Engineer: The target is an N-acetyltransferase from Planococcaceae, possibly a single domain of it: MDLIHKPVITGQNLTLRPFKEDDLQAIKISLQDQEVIRLTGSSGEFDEEKVNQWYLTRNSQADRIDLAIVDHETQSVVGEVVVNELDFSSNSMNFRILIGQKGRNKGLGTEALSLITKYLFEEIKLDKITLSVFLFNPRALHLYKKAGFTEEYIERTELNHGEFADEVFMSLSIEQWKQSH

The starting antibody Fv, numbered sequentially along each chain, is: VH: DVQLQESGPSLVKPSQTLSLTCSVTGDSFKYRSWSWIRKFPGNRLEYMGYVSYTGNAYYNPSLKSRISITRDTSKNQYYLDLNSVTTEDTATYYCANYLLDYWGQGTLVTVSA VL: DIVLTQSPATLSVTPGNSVSLSCRASQSIESDLHWYQQKSHESPRLLIKYARRSASGIPSRFRGRGRGTRFRLSINSVETEDFGMYFCQQRLFVPRTFGGGTKLEIK

The two are predicted to dock like this:
Amino acid sequence: MDLIHKPVITGQNLTLRPFKEDDLQAIKISLQDQEVIRLTGSSGEFDEEKVNQWYLTRNSQADRIDLAIVDHETQSVVGEVVVNELDFSSNSMNFRILIGQKGRNKGLGTEALSLITKYLFEEIKLDKITLSVFLFNPRALHLYKKAGFTEEYIERTELNHGEFADEVFMSLSIEQWKQSH
Amino acid sequence: DVQLQESGPSLVKPSQTLSLTCSVTGDSFKYRSWSWIRKFPGNRLEYMGYVSYTGNAYYNPSLKSRISITRDTSKNQYYLDLNSVTTEDTATYYCANYLLDYWGQGTLVTVSA
Amino acid sequence: DIVLTQSPATLSVTPGNSVSLSCRASQSIESDLHWYQQKSHESPRLLIKYARRSASGIPSRFRGRGRGTRFRLSINSVETEDFGMYFCQQRLFVPRTFGGGTKLEIK
């Protein structure tokens, strides 16, 4: 299991690669969109040094993999893949995929999911991959079900603004994955 | 089942180098990453750093100028060297795996003249 | 550095009663919060990983919860073997940091 050597995974329409300093502007734009929605009227700015340190220190972590999603058409970062929560006892990791507005409706989420699951099962040799998704996100839930993920349980989770939402926890075993590949 | 055992001196004089060895059994030593942690009098824990399965080491910035963590895969051992110690380095030193699931028994190292 | 503030510093409890220990992070650490128990003259023992997942062999009376900056460890029906120190720990930010600990003692 090699988690320190961060991969470059080239697909047909996107590349998954480690974050680099030049990505900061694309990341800042994405965070500002979400920040404006949440903070309404805030004139505060991101501490660019802390944000840059955060993303670049991801490349040195031995228990996670964080990759930018680079769209081949625009040559720009349109999202990220995070693989975390390493668990030796179940030989499993959790992941999430985020696609920003510029990358949506191009099939990039489906391709990123296919690329990362193949890498985790074949190269990292995990026995199981987990994720969670909110019930209010039916597109992502449909994507994961279509990819073979099965629901494990649902929990009510507090969001950042004190609201609650149902969070669906899902998994995909290597045996289930091999049946479709 | 993973077992870790610290060894080394229990007394070190100020300005000297504190050197400890961790012996690991029951796991694939070469393909894992290994940590050092210390606990000061008064129950404060400090993560010191680790050596990765690639042989590269990563340190707590507060110790960066004084610390070295190395390994020997032929002996299933990894090492802590802490330079220029003072009485403030008196602590119980633990080796552990990267995720801190498995810990050694700990070894008390006292720094005094 | 991420500061983890544990409260209370000392918690006195009669065996059989339930307790809740608090750990607060100085900024969001997502779910990257781990709980350890340390009894006198022993090394730390992992209880809960990633905020809510029980470590192997841990009794079900130990339960973790939380996300972001606020985390709790619950011990239902405390047993005499549960007395000792409890530490929270984060691994998301460099350097990894521990909380100052909560001492659980017999009332």

Analyst: All structures here are computed rather than measured, as is every judgement of whether binding rises, falls or holds.

Engineer: What is the expected binding outcome of arginine in place of VL Ser31?

Analyst: Probably improved binding. The serine, in CDR-L1, only grazes target Glu85, whereas arginine forms a salt bridge with target Glu167. A long, positive side chain seems to suit this acidic patch. The candidate becomes the incumbent.

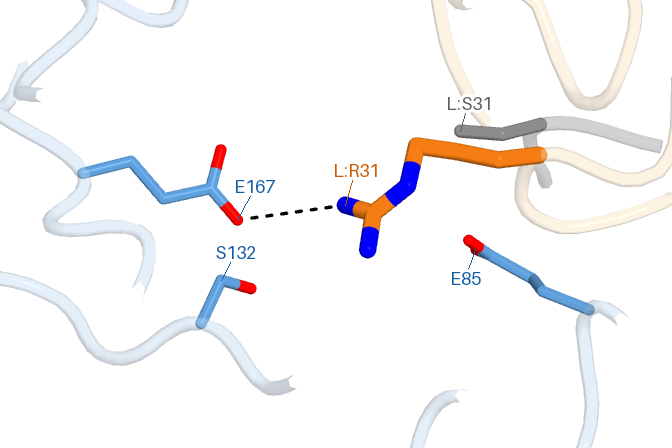
Arginine in place of VL Ser31 near target Glu85, Ser132 and Glu167, with the old side chain gray, the new one orange and target residues blue. The close-ups each come from a single predicted structure, whose polar contacts are dashed; a bond that most other predictions lack is treated as absent in the text.

Engineer: If we put leucine in place of VL Val94, do we lose affinity?

Analyst: No, we are predicted to gain it, so leucine stays. Either residue at this CDR-L3 position just brushes target Gln61, which explains little. A salt bridge appears between VL Arg91 and target Asp63, so the benefit may be indirect.

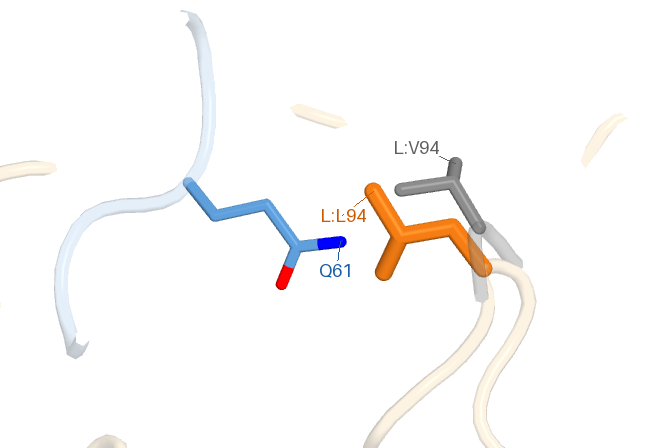
Leucine in place of VL Val94, beside target Gln61.

Engineer: How is recognition affected by isoleucine in place of VH Leu99, isoleucine in place of VL Leu92 and glutamine in place of VL Leu94, together?

Analyst: Recognition is predicted to suffer, and the incumbent stands. In CDR-H3, VH Ile99 keeps target Phe88 but loses Leu86. VL Ile92 retains its contacts with target Trp54 and Arg58 but drops the backbone hydrogen bond to Gln61, which VL Gln94 now hydrogen-bonds instead. No single substitution can be blamed.

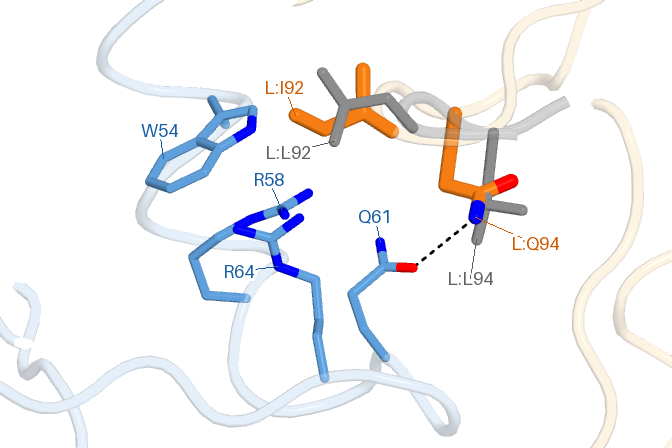
Isoleucine in place of VL Leu92 and glutamine in place of VL Leu94, with target Trp54, Arg58, Gln61 and Arg64.

Engineer: Suppose someone swaps in phenylalanine in place of VH Leu99. Is that an upgrade for binding?

Analyst: No, a predicted downgrade, so leucine remains. The ring keeps leucine's contacts with target Leu86 and Phe88 and adds Asp63, but VH Tyr53 loses its hydrogen bonds to the backbone of target Leu3 and Ile4. The extra bulk may shift how VH sits.

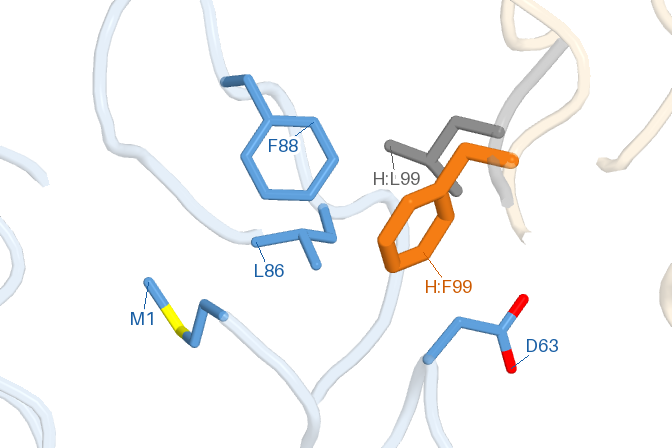
Phenylalanine in place of VH Leu99, among target Met1, Asp63, Leu86 and Phe88.

Engineer: Should the candidate with lysine in place of VH Tyr31 bind worse than the incumbent?

Analyst: No, it is predicted to bind better, and it takes over. The tyrosine, in CDR-H1, has no steady target contact, and lysine only skims target Asp2. VH Ser33 gains a hydrogen bond to that aspartate, while VH Tyr53 loses its bonds to it and to the backbone of target Leu3 and Ile4. This exchange does not clearly explain the gain.

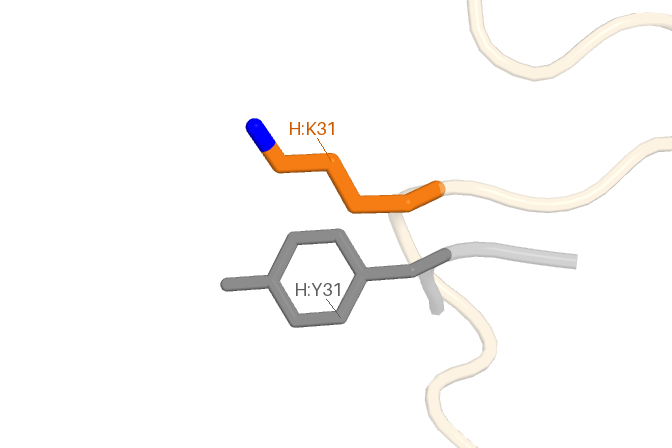
Lysine in place of VH Tyr31, with no target residue close enough to draw.

Engineer: What outcome is expected from asparagine in place of VL Tyr50?

Analyst: Probably greatly diminished binding, so it is dropped. This CDR-L2 tyrosine lies against target Glu85 and Leu86 and hydrogen-bonds to the Leu86 backbone; asparagine reaches only Glu85. Despite some compensation elsewhere, VL Lys49 also loses its hydrogen bond to target Ser89, and VL Arg53 its salt bridge with target Asp87. The tyrosine appears to anchor its neighbours.

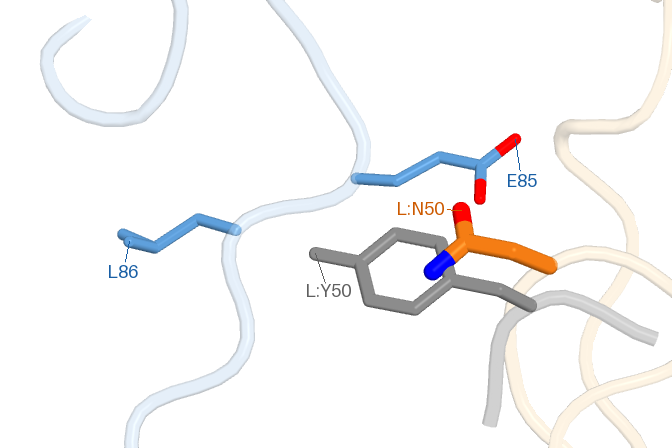
Asparagine in place of VL Tyr50, beside target Glu85 and Leu86.

Engineer: Does serine in place of VH Tyr53 cost us affinity?

Analyst: No, predicted affinity rises, making this the incumbent. In CDR-H2, the tyrosine rests on target Asp2 and Ile4, whereas serine hydrogen-bonds to Asp2 through both side chain and backbone. VH Lys31 gains a backbone bond to the same aspartate, VH Arg32 meets target Met1, and VH Ser52 meets target Ile4. A smaller residue plausibly lets the target's N-terminus settle closer.

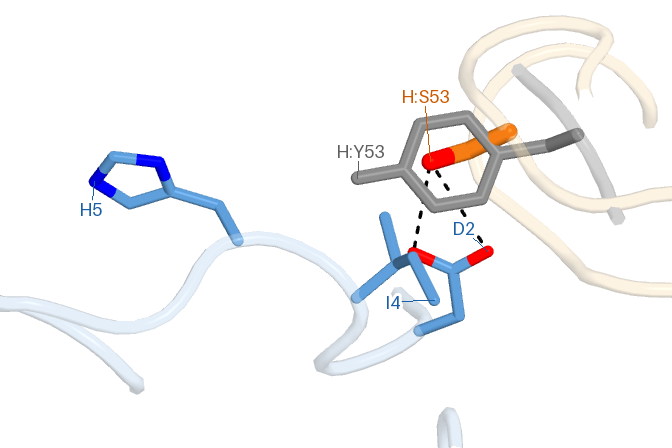
Serine in place of VH Tyr53, with target Asp2, Ile4 and His5.

Engineer: What does leucine in place of VL Arg31 do to recognition?

Analyst: It suffers in the prediction, so arginine stays. Leucine gives up the salt bridge with target Glu167 and the contact with Phe169, and scarcely reaches Glu85. VL Arg52 picks up the bridge to Glu167, apparently without making up the loss.

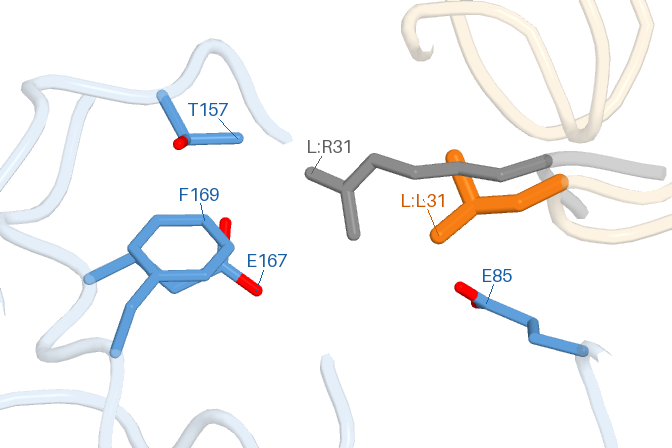
Leucine in place of VL Arg31, near target Glu85, Thr157, Glu167 and Phe169.

Engineer: Would histidine in place of VL Arg31 be an upgrade?

Analyst: No, it is a computed downgrade and is set aside. Histidine also loses target Glu167 and Phe169, leaving a faint touch on Glu85. It is shorter than arginine and usually neutral. Taken with serine and leucine, this suggests the position needs reach and positive charge.

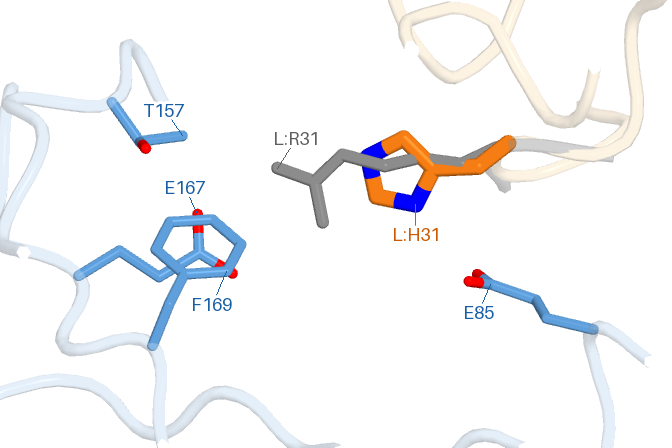
Histidine in place of VL Arg31, near target Glu85, Thr157, Glu167 and Phe169.

Engineer: Should phenylalanine in place of VL Leu92 bind worse than the incumbent?

Analyst: No, the prediction is about the same, and the incumbent is unchanged. Both residues bond through their backbone to target Arg58 and Gln61. The ring adds contact with target Trp54 and Arg58 to no clear benefit, while VH Arg32 moves from target Met1 to Phe88.

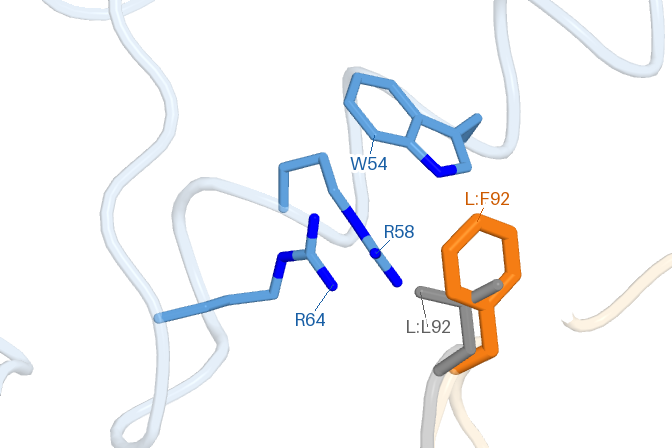
Phenylalanine in place of VL Leu92, with target Trp54, Arg58 and Arg64.

Engineer: What should we expect from valine in place of VL Tyr50?

Analyst: Probably diminished binding, so tyrosine is retained. Like asparagine, valine touches target Glu85 but loses both the packing against Leu86 and the bond to its backbone. Polar or hydrophobic, a short side chain seems unable to span this gap.

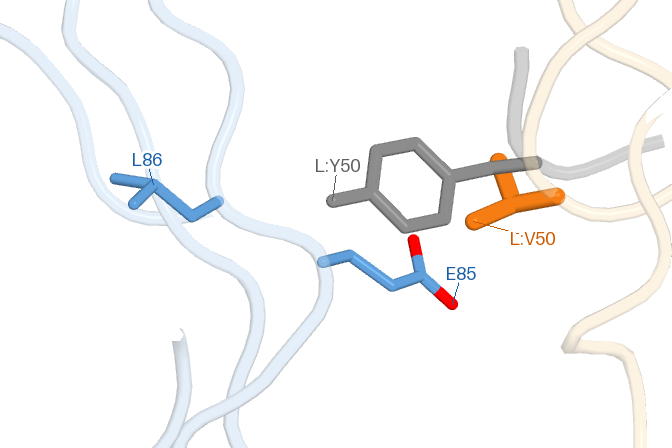
Valine in place of VL Tyr50, beside target Glu85 and Leu86.

Engineer: If we put tryptophan in place of VH Arg32, do we lose affinity?

Analyst: No, predicted affinity holds, though with no gain the incumbent stays. This CDR-H1 arginine leans on target Met1, and tryptophan covers Phe88 as well. Neither the charge nor the added surface seems decisive here.

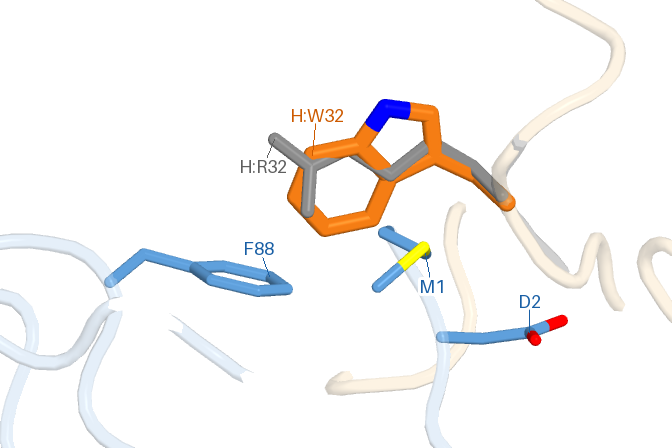
Tryptophan in place of VH Arg32, with target Met1, Asp2 and Phe88.

Engineer: How does tyrosine in place of VL Arg52 affect recognition?

Analyst: Modelled recognition suffers, and we keep arginine. From CDR-L2, it hydrogen-bonds to target Tyr153 and lies against Phe169. Tyrosine makes only glancing contact with those and with Glu85. A rigid, neutral ring probably fits this acidic region less well than a flexible, positive chain.

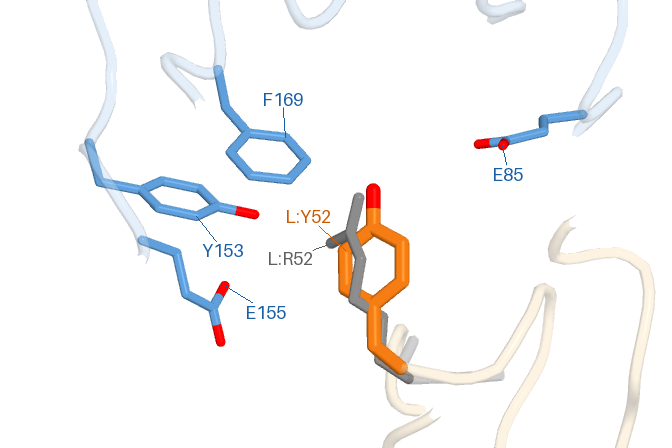
Tyrosine in place of VL Arg52, near target Glu85, Tyr153, Glu155 and Phe169.

Engineer: Suppose we combine arginine in place of VH Ser33, serine in place of VH Tyr98 and phenylalanine in place of VL Tyr50. Is that an upgrade?

Analyst: No, a large predicted downgrade, and none is kept. VH Arg33 loses serine's hydrogen bond to target Asp2. VH Ser98, in CDR-H3, loses tyrosine's contacts with target Ala62 and Asp63, including a bond to the Ala62 backbone. VL Phe50 still covers target Glu85 and Leu86 but has no hydroxyl to bond the Leu86 backbone. VL Arg31 gains polar contacts, seemingly too little to compensate. The damage cannot be apportioned among the substitutions.

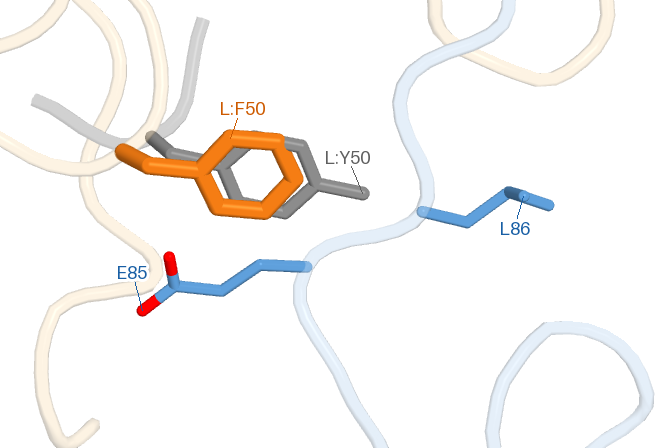
Phenylalanine in place of VL Tyr50, beside target Glu85 and Leu86.

Engineer: Should a candidate with serine in place of VL Arg91, aspartate in place of VL Leu92 and methionine in place of VL Phe93 bind worse than the incumbent?

Analyst: No, it is expected to bind better, and all are carried forward. In CDR-L3, VL Ser91 gives up the salt bridge with target Asp63. VL Asp92 hydrogen-bonds to target Trp54 and keeps the backbone bond to Arg58, while the one to Gln61 passes to VL Leu94. VL Met93 keeps target Trp54 and adds Gln53. VL Asp32 also gains a salt bridge with target Arg64. A less positive loop may suit those target arginines, but the credit belongs to the set.

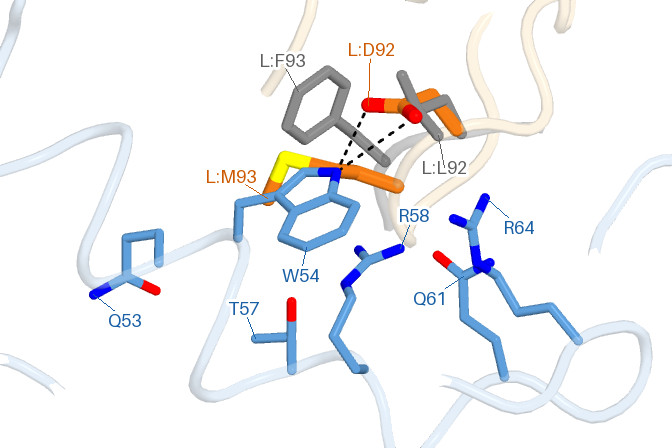
Aspartate in place of VL Leu92 and methionine in place of VL Phe93, with target Gln53, Trp54, Thr57, Arg58, Gln61 and Arg64.

Engineer: What is the expected outcome of tryptophan in place of VH Tyr98?

Analyst: Probably unchanged binding, so the incumbent stays. Tryptophan preserves the contacts with target Ala62 and Asp63 and the bond to the Ala62 backbone, and spreads onto Met1, Asp2 and Phe88. The shared contacts seem to matter more than the added ones.

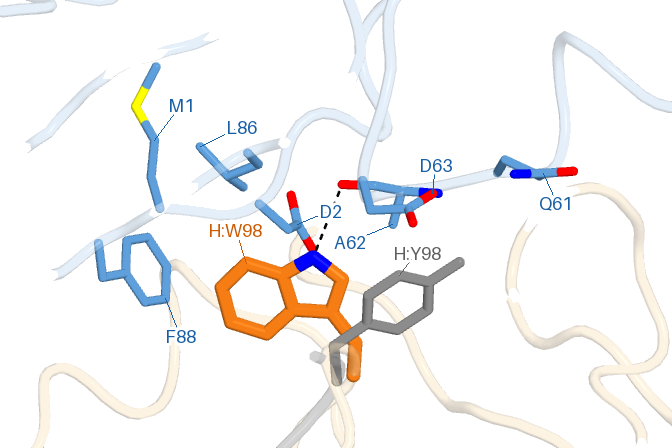
Tryptophan in place of VH Tyr98, among target Met1, Asp2, Gln61, Ala62, Asp63, Leu86 and Phe88.

Engineer: Which design is best overall?

Analyst: The one carrying VH Lys31 and Ser53 with VL Arg31, Ser91, Asp92, Met93 and Leu94. It is predicted to bind far better than the start, with a confidently modelled interface: VH: DVQLQESGPSLVKPSQTLSLTCSVTGDSFKKRSWSWIRKFPGNRLEYMGYVSSTGNAYYNPSLKSRISITRDTSKNQYYLDLNSVTTEDTATYYCANYLLDYWGQGTLVTVSA VL: DIVLTQSPATLSVTPGNSVSLSCRASQSIERDLHWYQQKSHESPRLLIKYARRSASGIPSRFRGRGRGTRFRLSINSVETEDFGMYFCQQSDMLPRTFGGGTKLEIK

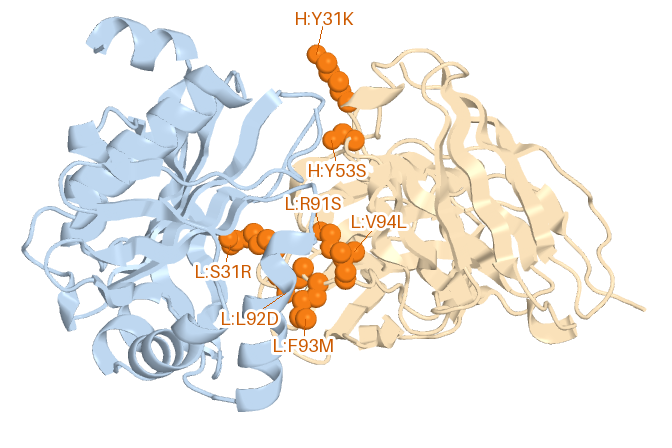
The final complex, with the target pale blue, the binder pale orange and side chains that differ from the start as orange spheres.

Engineer: What does this target want from a binder?

Analyst: The predictions favor positive side chains facing its acidic patch: VL Arg31 for target Glu167, VL Arg52 for target Glu155 and Tyr153, and VL Lys49 and Arg53 around target Glu85 and Asp87. They favor tyrosine at VL 50 and tyrosine or tryptophan at VH 98, rings that both pack and hydrogen-bond to the target's backbone, with VH Leu99 against target Leu86 and Phe88.

Small hydrogen-bonding residues at VH 33 and 53 suit target Asp2. CDR-L3 does best with the tested combination that engages target Trp54 and bonds to Arg58 and Gln61, while nearby VL Glu30 and Asp32 pair with target Arg96 and Arg64.

The predictions disfavor shortening VL 50, removing the arginines at VL 31 and 52, and putting phenylalanine at VH 99. Larger rings at VH 32, VH 98 and VL 92 add contact without improving predicted binding.